# Design review: a nanobody against an Actinomycetes nucleic acid-binding protein

The target is a nucleic acid-binding protein from Actinomycetes, or possibly one domain of it.

Target sequence: MGAARYDLPEPDAFTRPYWAAAAEGRLLIRRCADCGRAHHYPREFCPYCWSERVGWEEASGRATLYTWSTVHRNDLPPFGERTPYTAAVVDLAEGPRMMTQVVECAEAELAAGMPLRVTFREGNPVFGPEGESRS

Starting nanobody, numbered sequentially along the chain: EVQLVESGGGVVQPGRSLRLSCAASGFSIGDYLMSWVRQAPGKGLEWIGDIYLLGVTEYNPSLKSLVTISRDDSTNTLYLQMNSLRAEDTAIYYCAKFTFSPREYFILWGKGTLVTVSS

A model of the two together, with the target as the first chain:
């Protein structure tokens, strides 16, 4: 590559804070300063009230499992080497929904509402069961 | 190639219902976050709702009782059902596809379909 940054728009400049935080093991969400609601998929405006006073905020990393589907066969690169995997929608404790994967959980043990905690694989936030074995 | 085409707009009377369609090509709508967004004359964009993988939806609370988002994966089409239409629902309605990955962020918009609610 080697092209100077001054000649081209920086791809991902808007989302750079999100991915930088993810590389450090931190999940960011967007918070509206006017209505107080949070959202995950980043926008320059609040989807709820249209305010432009939206900033990044670190999420707790806690969520509950809303729904999932375990994919056993996927011929699309790069997914073929990652099967089986569990695609999921989770509800973050802060309110937003997030599309993600569930890891470190047997398919038979997945249940709606189960508590999850964020972990990171190759800089991507994914979720595993919260609370390990206990007495 | 990759396209979103909205249809189903037109002039409708207040109190009526209308279903908009968004035909997608070049990708599978079930693999991405898809949204409906509208823009009334002279106003900014207003988010209507999202549909996630597995058909999970989330709506703008101000519109939640009036709209339903669905999709048909076999026809690769996204739908917006709107009920009890009011004059303030007059807008251009867009569907959108989100791309959000470490190297790429953009929103692909359709060209929009105009809905006019007029008595």
């Amino acid at each position: 590559m080697g092209a100077a940054r001054y000649d081209l728009p920086e791809p991902d400049a808007f989302t750079r804070p999100y991915w930088a935080a993810a590389a450090e093991g931190r999940l960011l969400i967007r918070r509206c300063a006017d209505c107080g609601r949070a959202h995950h998929y980043p926008r320059e405006f609040c989807p709820y009230c249209w305010s432009e006073r939206v900033g990044w905020e670190e999420a707790s990393g806690r969520a509950t499992l809303y729904t999932w589907s375990t994919v056993h066969r996927n011929d699309l690169p790069p997914f073929g080497e990652r099967t089986p995997y569990t695609a999921a929608v989770v509800d973050l404790a802060e309110g937003p929904r997030m599309m993600t994967q569930v890891v470190e959980c047997a398919e038979a043990e997945l249940a709606a509402g189960m508590p999850l905690r964020v972990t990171f694989r190759e800089g991507n936030p994914v979720f595993g069961p919260e609370g390990e074995s206990r007495s | 190639e990759v396209q979103l085409v909205e249809s189903g707009g037109g002039v409708v009377q207040p109190g009526r219902s209308l279903r908009l369609s968004c035909a997608a090509s070049g990708f599978s709508i079930g693999d991405y976050l898809m949204s409906w967004v509208r823009q009334a004359p002279g106003k900014g964009l207003e988010w209507i709702g999202d549909i996630y993988l597995l058909g999970v939806t989330e709506y703008n609370p101000s519109l939640k009782s009036l709209v339903t988002i669905s999709r048909d994966d076999s026809t690769n089409t996204l739908y917006l059902q709107m009920n009890s239409l009011r004059a303030e629902d007059t807008a251009i309605y867009y569907c959108a596809k989100f791309t959000f990955s470490p190297r790429e962020y953009f929103i692909l918009w359709g060209k929009g379909t105009l809905v006019t609610v007029s008595s």

All structures and changes in binding described here come from computation, not measurement.

## CDR2 and the target's strands

The first variant carries V56K, replacing a CDR2 valine that rests against target Tyr66, Val89 and Arg97. The swap is predicted to diminish binding sharply, and the starting design remains the template. No reliable binding pose emerges, but a long, charged lysine plausibly fits poorly on this partly hydrophobic patch.

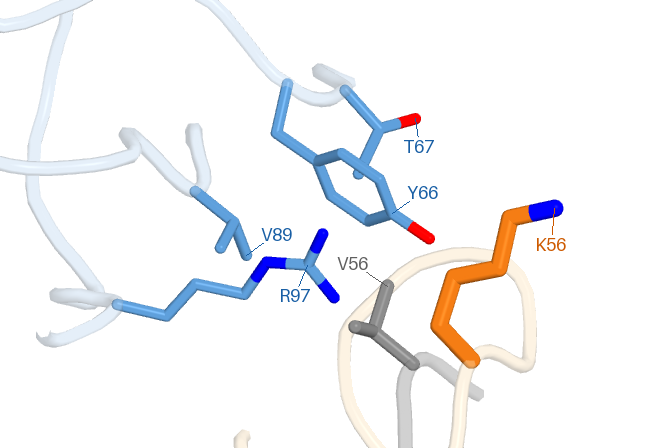
V56K, with the old side chain gray, the new one orange, and target Tyr66, Thr67, Val89 and Arg97 blue. In every panel, a dashed line is a polar contact in that particular model; the text counts only contacts that most of the models share.

E58Q neutralizes a CDR2 glutamate that hydrogen-bonds to target Tyr48. Predicted affinity is essentially unchanged, and the swap is not kept. Gln58 only grazes target Tyr48, Gly95 and Arg97, suggesting that neither the charge nor the hydrogen bond contributes much.

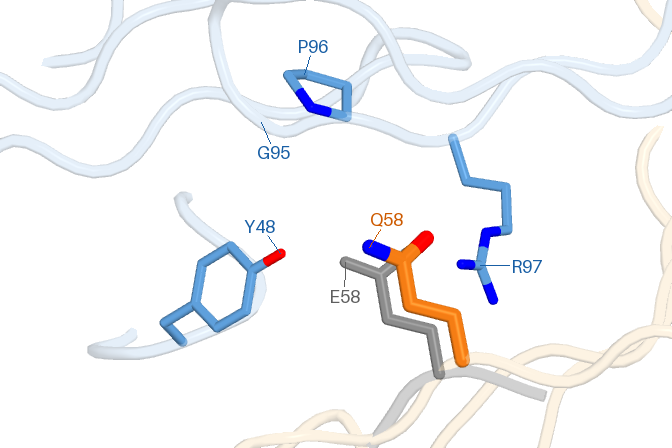
E58Q beside target Tyr48, Gly95, Pro96 and Arg97.

Y52M+S101T changes a CDR2 tyrosine lying against target Arg97 and Met99, and a CDR3 serine with a backbone hydrogen bond to target Trp19. The pair is expected to enhance affinity greatly, and this variant becomes the template.

Met52 keeps the tyrosine's partners and adds target Val89, while Thr101 preserves the backbone bond. Elsewhere, binder Arg103 and Tyr105 reach target Leu8 and Asp12 respectively, and binder Glu58 loses its hydrogen bond. Flexible methionine may follow the strand surface better than a rigid ring, although neither swap is tested alone.

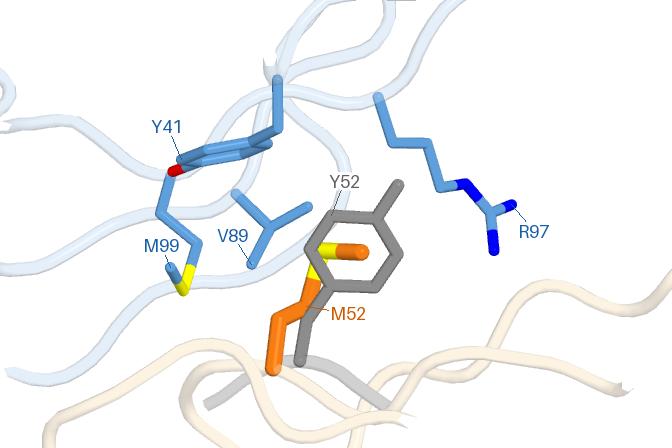
Y52M among target Tyr41, Val89, Arg97 and Met99.

## The tips of CDR3 and CDR2

F100A+R103G trims two CDR3 side chains. Phe100 nestles among target Thr15, Tyr18, Trp19, Tyr41 and Pro42, and Arg103 touches target Leu8. The predicted effect is strongly negative, so the template stands. The variant cannot be placed reliably on the target. Emptying an aromatic pocket is a likely cause, though glycine could also loosen the loop.

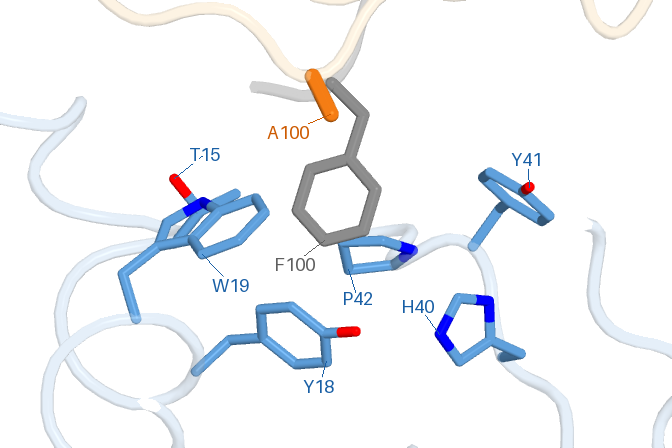
F100A laid onto the template's pose, with target Thr15, Tyr18, Trp19, His40, Tyr41 and Pro42.

In L54H+T101I, the outgoing CDR2 leucine lies along target Thr67, Trp68 and Ser69, and the threonine holds the backbone bond to target Trp19. This variant scores far below the template and is dropped.

His54 keeps the same neighbors and even hydrogen-bonds to the backbone of target Trp68, but Ile101 merely brushes target Trp19. The pose shifts, and CDR3 loses contact with target Leu8 and Asp12. The new bond apparently cannot offset these disturbances, whichever swap causes them.

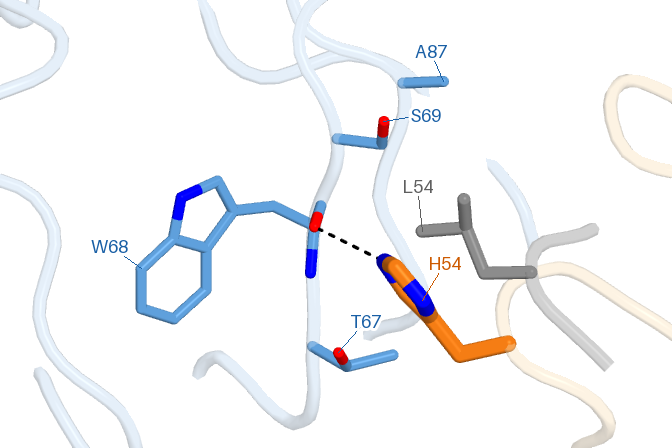
L54H beside target Thr67, Trp68, Ser69 and Ala87.

L53I reshapes a CDR2 side chain that meets target Ala87, Val89 and Met99. It is predicted to boost binding and joins Y52M+S101T in the template. Ile53 touches the same residues, while binder Arg103 comes off target Leu8. These contacts do not explain the gain; branching nearer the backbone may subtly improve the fit.

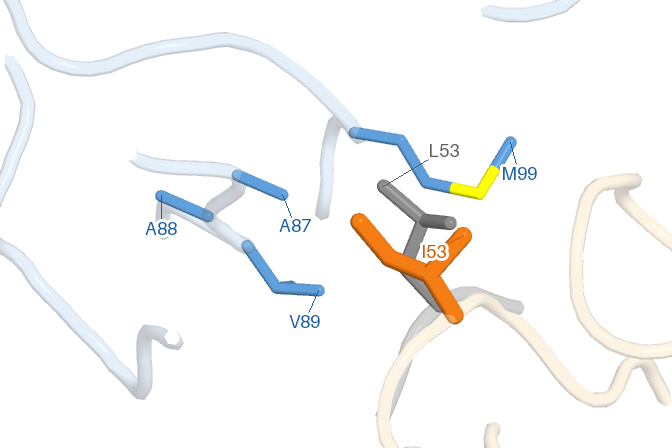
L53I against target Ala87, Ala88, Val89 and Met99.

## The loop flanks and neighboring surfaces

F98V+R103Y alters CDR3, where Phe98 leans on target Tyr41 and Arg43, and Arg103 now just skims target Glu10. The combination is expected to reduce affinity and is set aside. Val98 makes no lasting contact and Tyr103 hardly reaches target Asp12, although binder Phe100 gains target His40. Valine is probably too short to reach the target's loop, but the tyrosine may share responsibility.

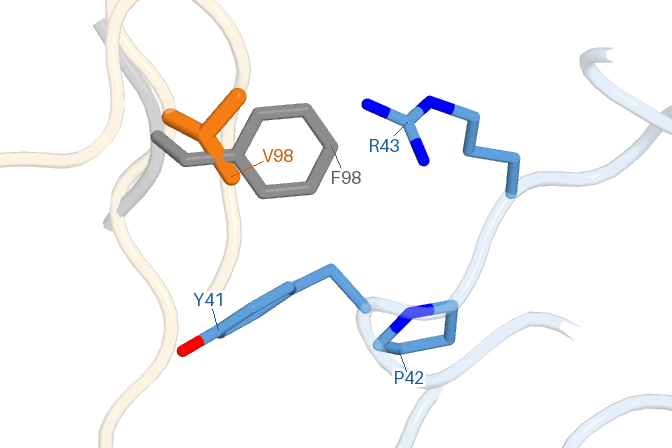
F98V near target Tyr41, Pro42 and Arg43.

S28T adds a methyl group to a CDR1 serine that has no stable contact with the target. The variant scores about level with the template, which is retained. Thr28 also stays clear of the target, which likely explains the neutral result.

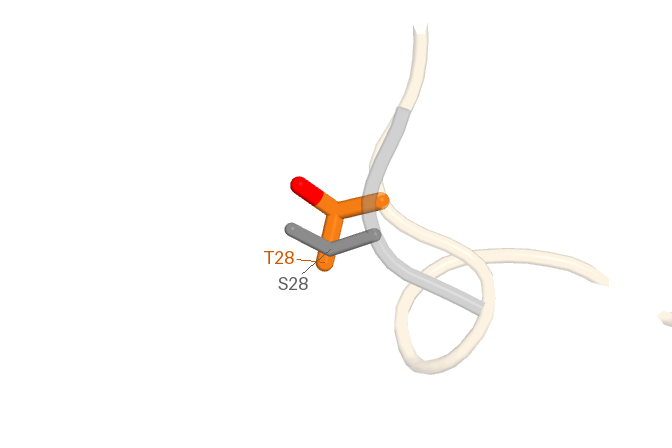
S28T, with no target residue close enough to draw.

E58F+Y105H replaces a glutamate only loosely touching target Tyr48 and Arg97, along with a CDR3 tyrosine. That tyrosine contacts target Asp12, Phe14, Thr15 and Pro42, and hydrogen-bonds to the proline's backbone. The predicted effect is negative, and neither swap is kept.

Phe58 settles against target Arg97, but His105 retains only target Phe14 and Thr15. The smaller ring seems unable to bridge the target's helix and loop, though a cost from Phe58 cannot be excluded.

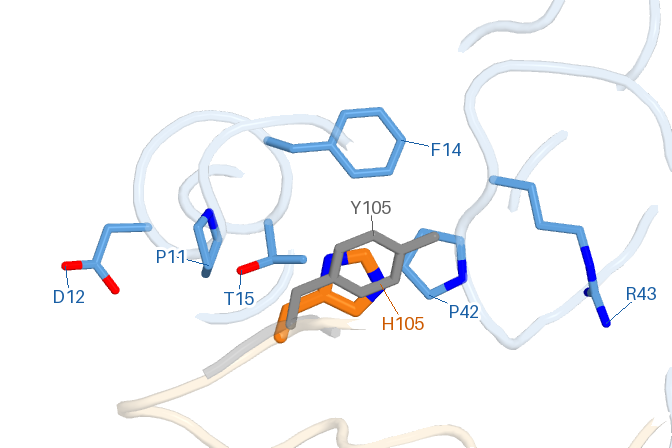
Y105H with target Pro11, Asp12, Phe14, Thr15, Pro42 and Arg43.

I53Y puts an aromatic ring where isoleucine meets target Ala87, Val89 and Met99. It is predicted to diminish binding, so isoleucine stays. Tyr53 loses target Val89 while keeping the others, suggesting that this patch suits a compact aliphatic group better than a large ring with a polar tip.

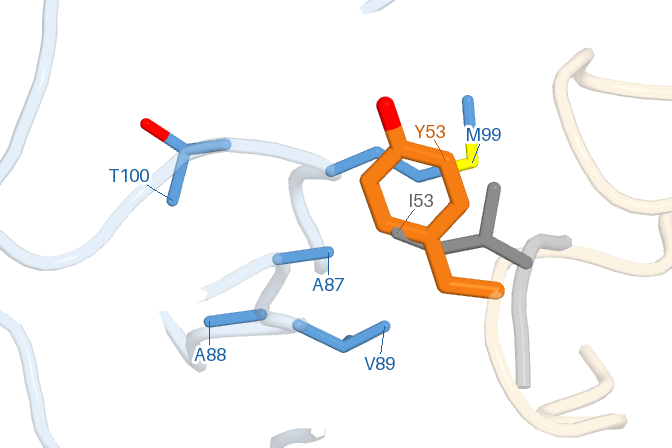
I53Y beside target Ala87, Ala88, Val89, Met99 and Thr100.

Y32L+Y105G replaces a CDR1 tyrosine that grazes target Met99 and the CDR3 tyrosine spanning target Asp12, Phe14, Thr15 and Pro42. The variant scores far below the template and is discarded.

Leu32 remains marginal, and Gly105 only skims target Pro11 and Thr15. The nanobody shifts, losing the backbone bond from its Thr57 to target Arg97 and the contact between its Phe98 and target Tyr41. Removing Tyr105 is the likelier cause, given its more extensive contacts, but that swap is not isolated.

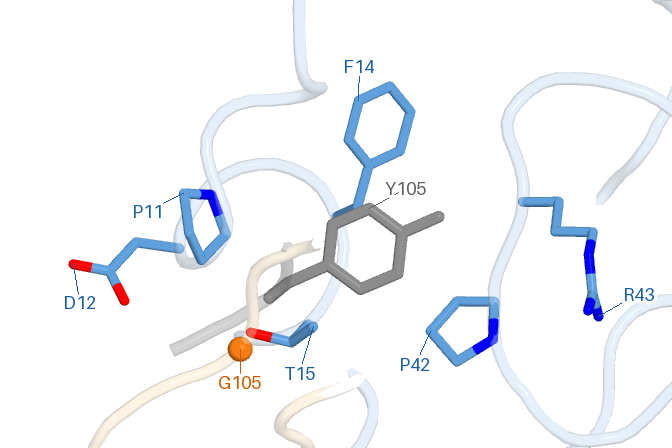
Y105G with target Pro11, Asp12, Phe14, Thr15, Pro42 and Arg43.

## Around target Tyr41, Arg43 and Met99

L33F+F100W enlarges the CDR1 leucine touching target Tyr41 and the phenylalanine seated among target Thr15, Tyr18, Trp19, Tyr41 and Pro42. Together they are expected to reduce affinity severely, leaving the template unchanged.

Phe33 adds target Met99, but Trp100 loses target Thr15, and framework Leu45 no longer nestles against target Trp50. With both larger rings bordering target Tyr41, crowding by either is plausible.

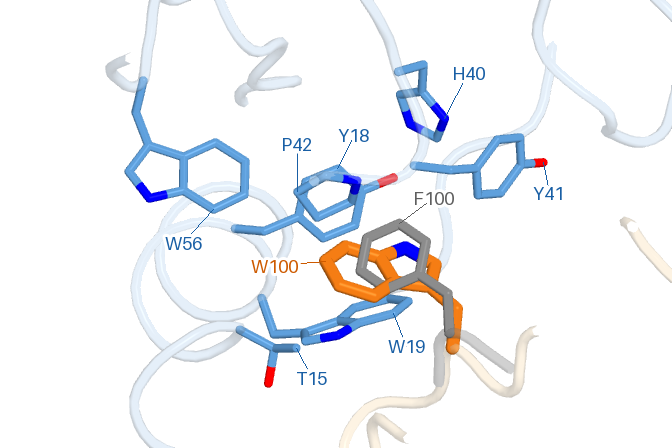
F100W among target Thr15, Tyr18, Trp19, His40, Tyr41, Pro42 and Trp56.

S28T+M52D combines the swap at the noncontacting CDR1 serine with replacement of the methionine covering target Val89, Arg97 and Met99. The predicted effect is large and negative, and the template holds.

Thr28 again makes no stable contact, and Asp52 keeps only target Met99. Binder Val56 and Thr57 both lose their hold on target Arg97, although binder Leu54 gains target Ala87 and Ala88, and binder Glu58 regains its bond to target Tyr48. Since S28T alone is neutral, M52D probably drives the loss. A short carboxylate seems a poor substitute for nonpolar coverage, even near an arginine.

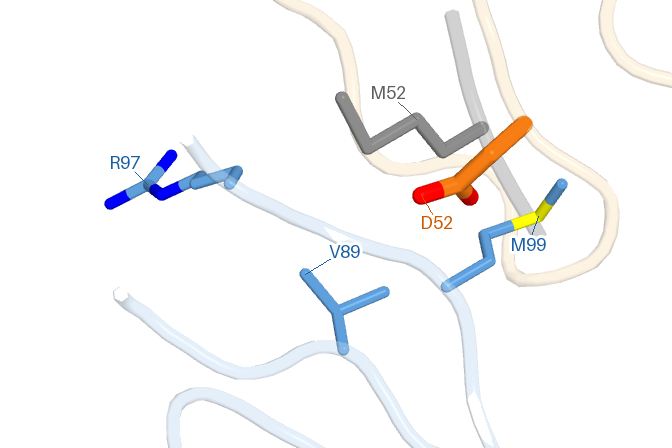
M52D beside target Val89, Arg97 and Met99.

F98M+F106S replaces two CDR3 phenylalanines: Phe98 lies against target Tyr41 and Arg43, whereas Phe106 has no persistent target partner. The pair is predicted to boost binding and enters the template.

Met98 keeps target Tyr41, which valine at this position does not, and Ser106 forms a backbone hydrogen bond to the same residue. The swaps may let CDR3 settle closer to that tyrosine, but their separate contributions are unknown.

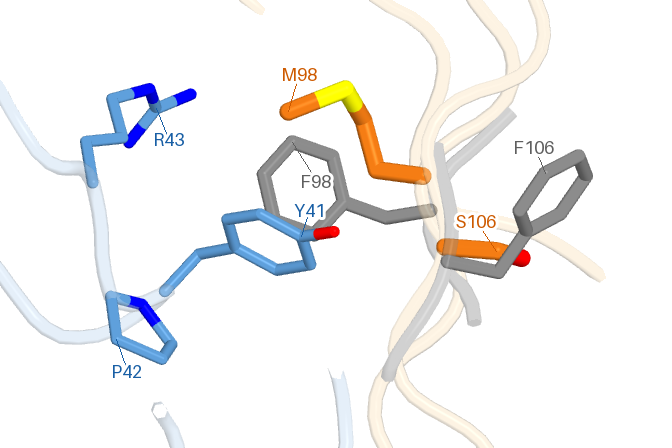
F98M+F106S near target Tyr41, Pro42 and Arg43.

L33Y+D50Y changes the leucine beside target Tyr41 and the CDR2 aspartate that forms a salt bridge with target Arg43. This variant scores far below the template and is not adopted.

Tyr33 adds contact with target Met99 and a hydrogen bond to its backbone. Tyr50 touches and hydrogen-bonds to target Arg43, but the charge pairing is gone, as is binder Thr101's backbone bond to target Trp19. The missing salt bridge, the added bulk, or both could outweigh the new bonds.

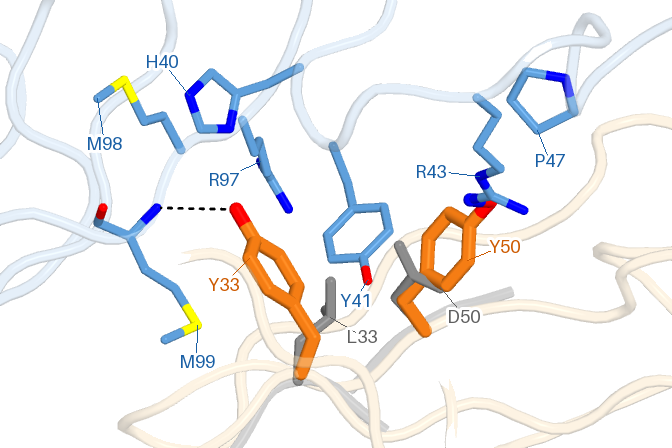
L33Y+D50Y with target His40, Tyr41, Arg43, Pro47, Arg97, Met98 and Met99.

## The interface as a whole

The best design carries Y52M+L53I+F98M+S101T+F106S. It is predicted to bind far better than the starting nanobody, with a confidently modelled interface.

Final sequence: EVQLVESGGGVVQPGRSLRLSCAASGFSIGDYLMSWVRQAPGKGLEWIGDIMILGVTEYNPSLKSLVTISRDDSTNTLYLQMNSLRAEDTAIYYCAKMTFTPREYSILWGKGTLVTVSS

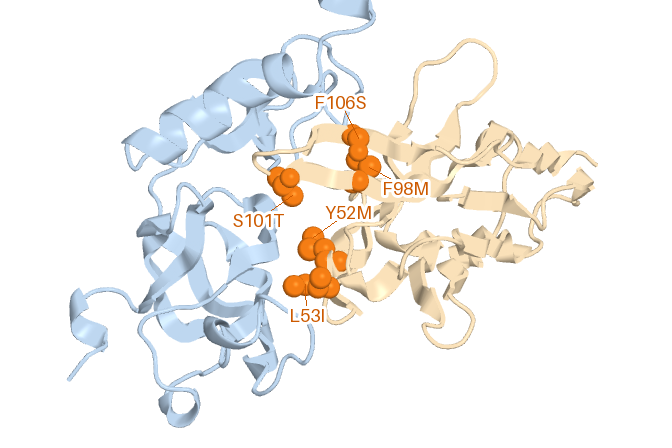
The final complex, with the target pale blue, the binder pale orange, and side chains that differ from the start as orange spheres.

On the target's strands, the predictions favor nonpolar, nonaromatic CDR2 side chains: flexible Met52, branched Ile53, and the original Leu54 and Val56. Variants with charge at 52 or 56, tyrosine at 53 or histidine at 54 all score lower.

Between the target's helical residues and its Tyr41 loop, they favor binder Phe100 in the aromatic pocket and Tyr105 reaching the backbone of target Pro42. Target Tyr41 is best served by binder Leu33 and by Met98 paired with Ser106, with backbone bonds from binder Thr99 and Ser106. These preferences rest on paired swaps and are less certain individually.

The favored design also keeps acidic Asp50 opposite target Arg43, backbone bonds from Thr57 and Thr101 to target Arg97 and Trp19 respectively, and framework contacts around target Tyr48 and Trp50. Conservative swaps at binder positions 28 and 58 make little difference. Overall, the predictions favor refining side-chain shape while avoiding bulkier rings at 33 and 100, truncation at 100 or 105, and new hydrogen bonds that come at the expense of existing contacts.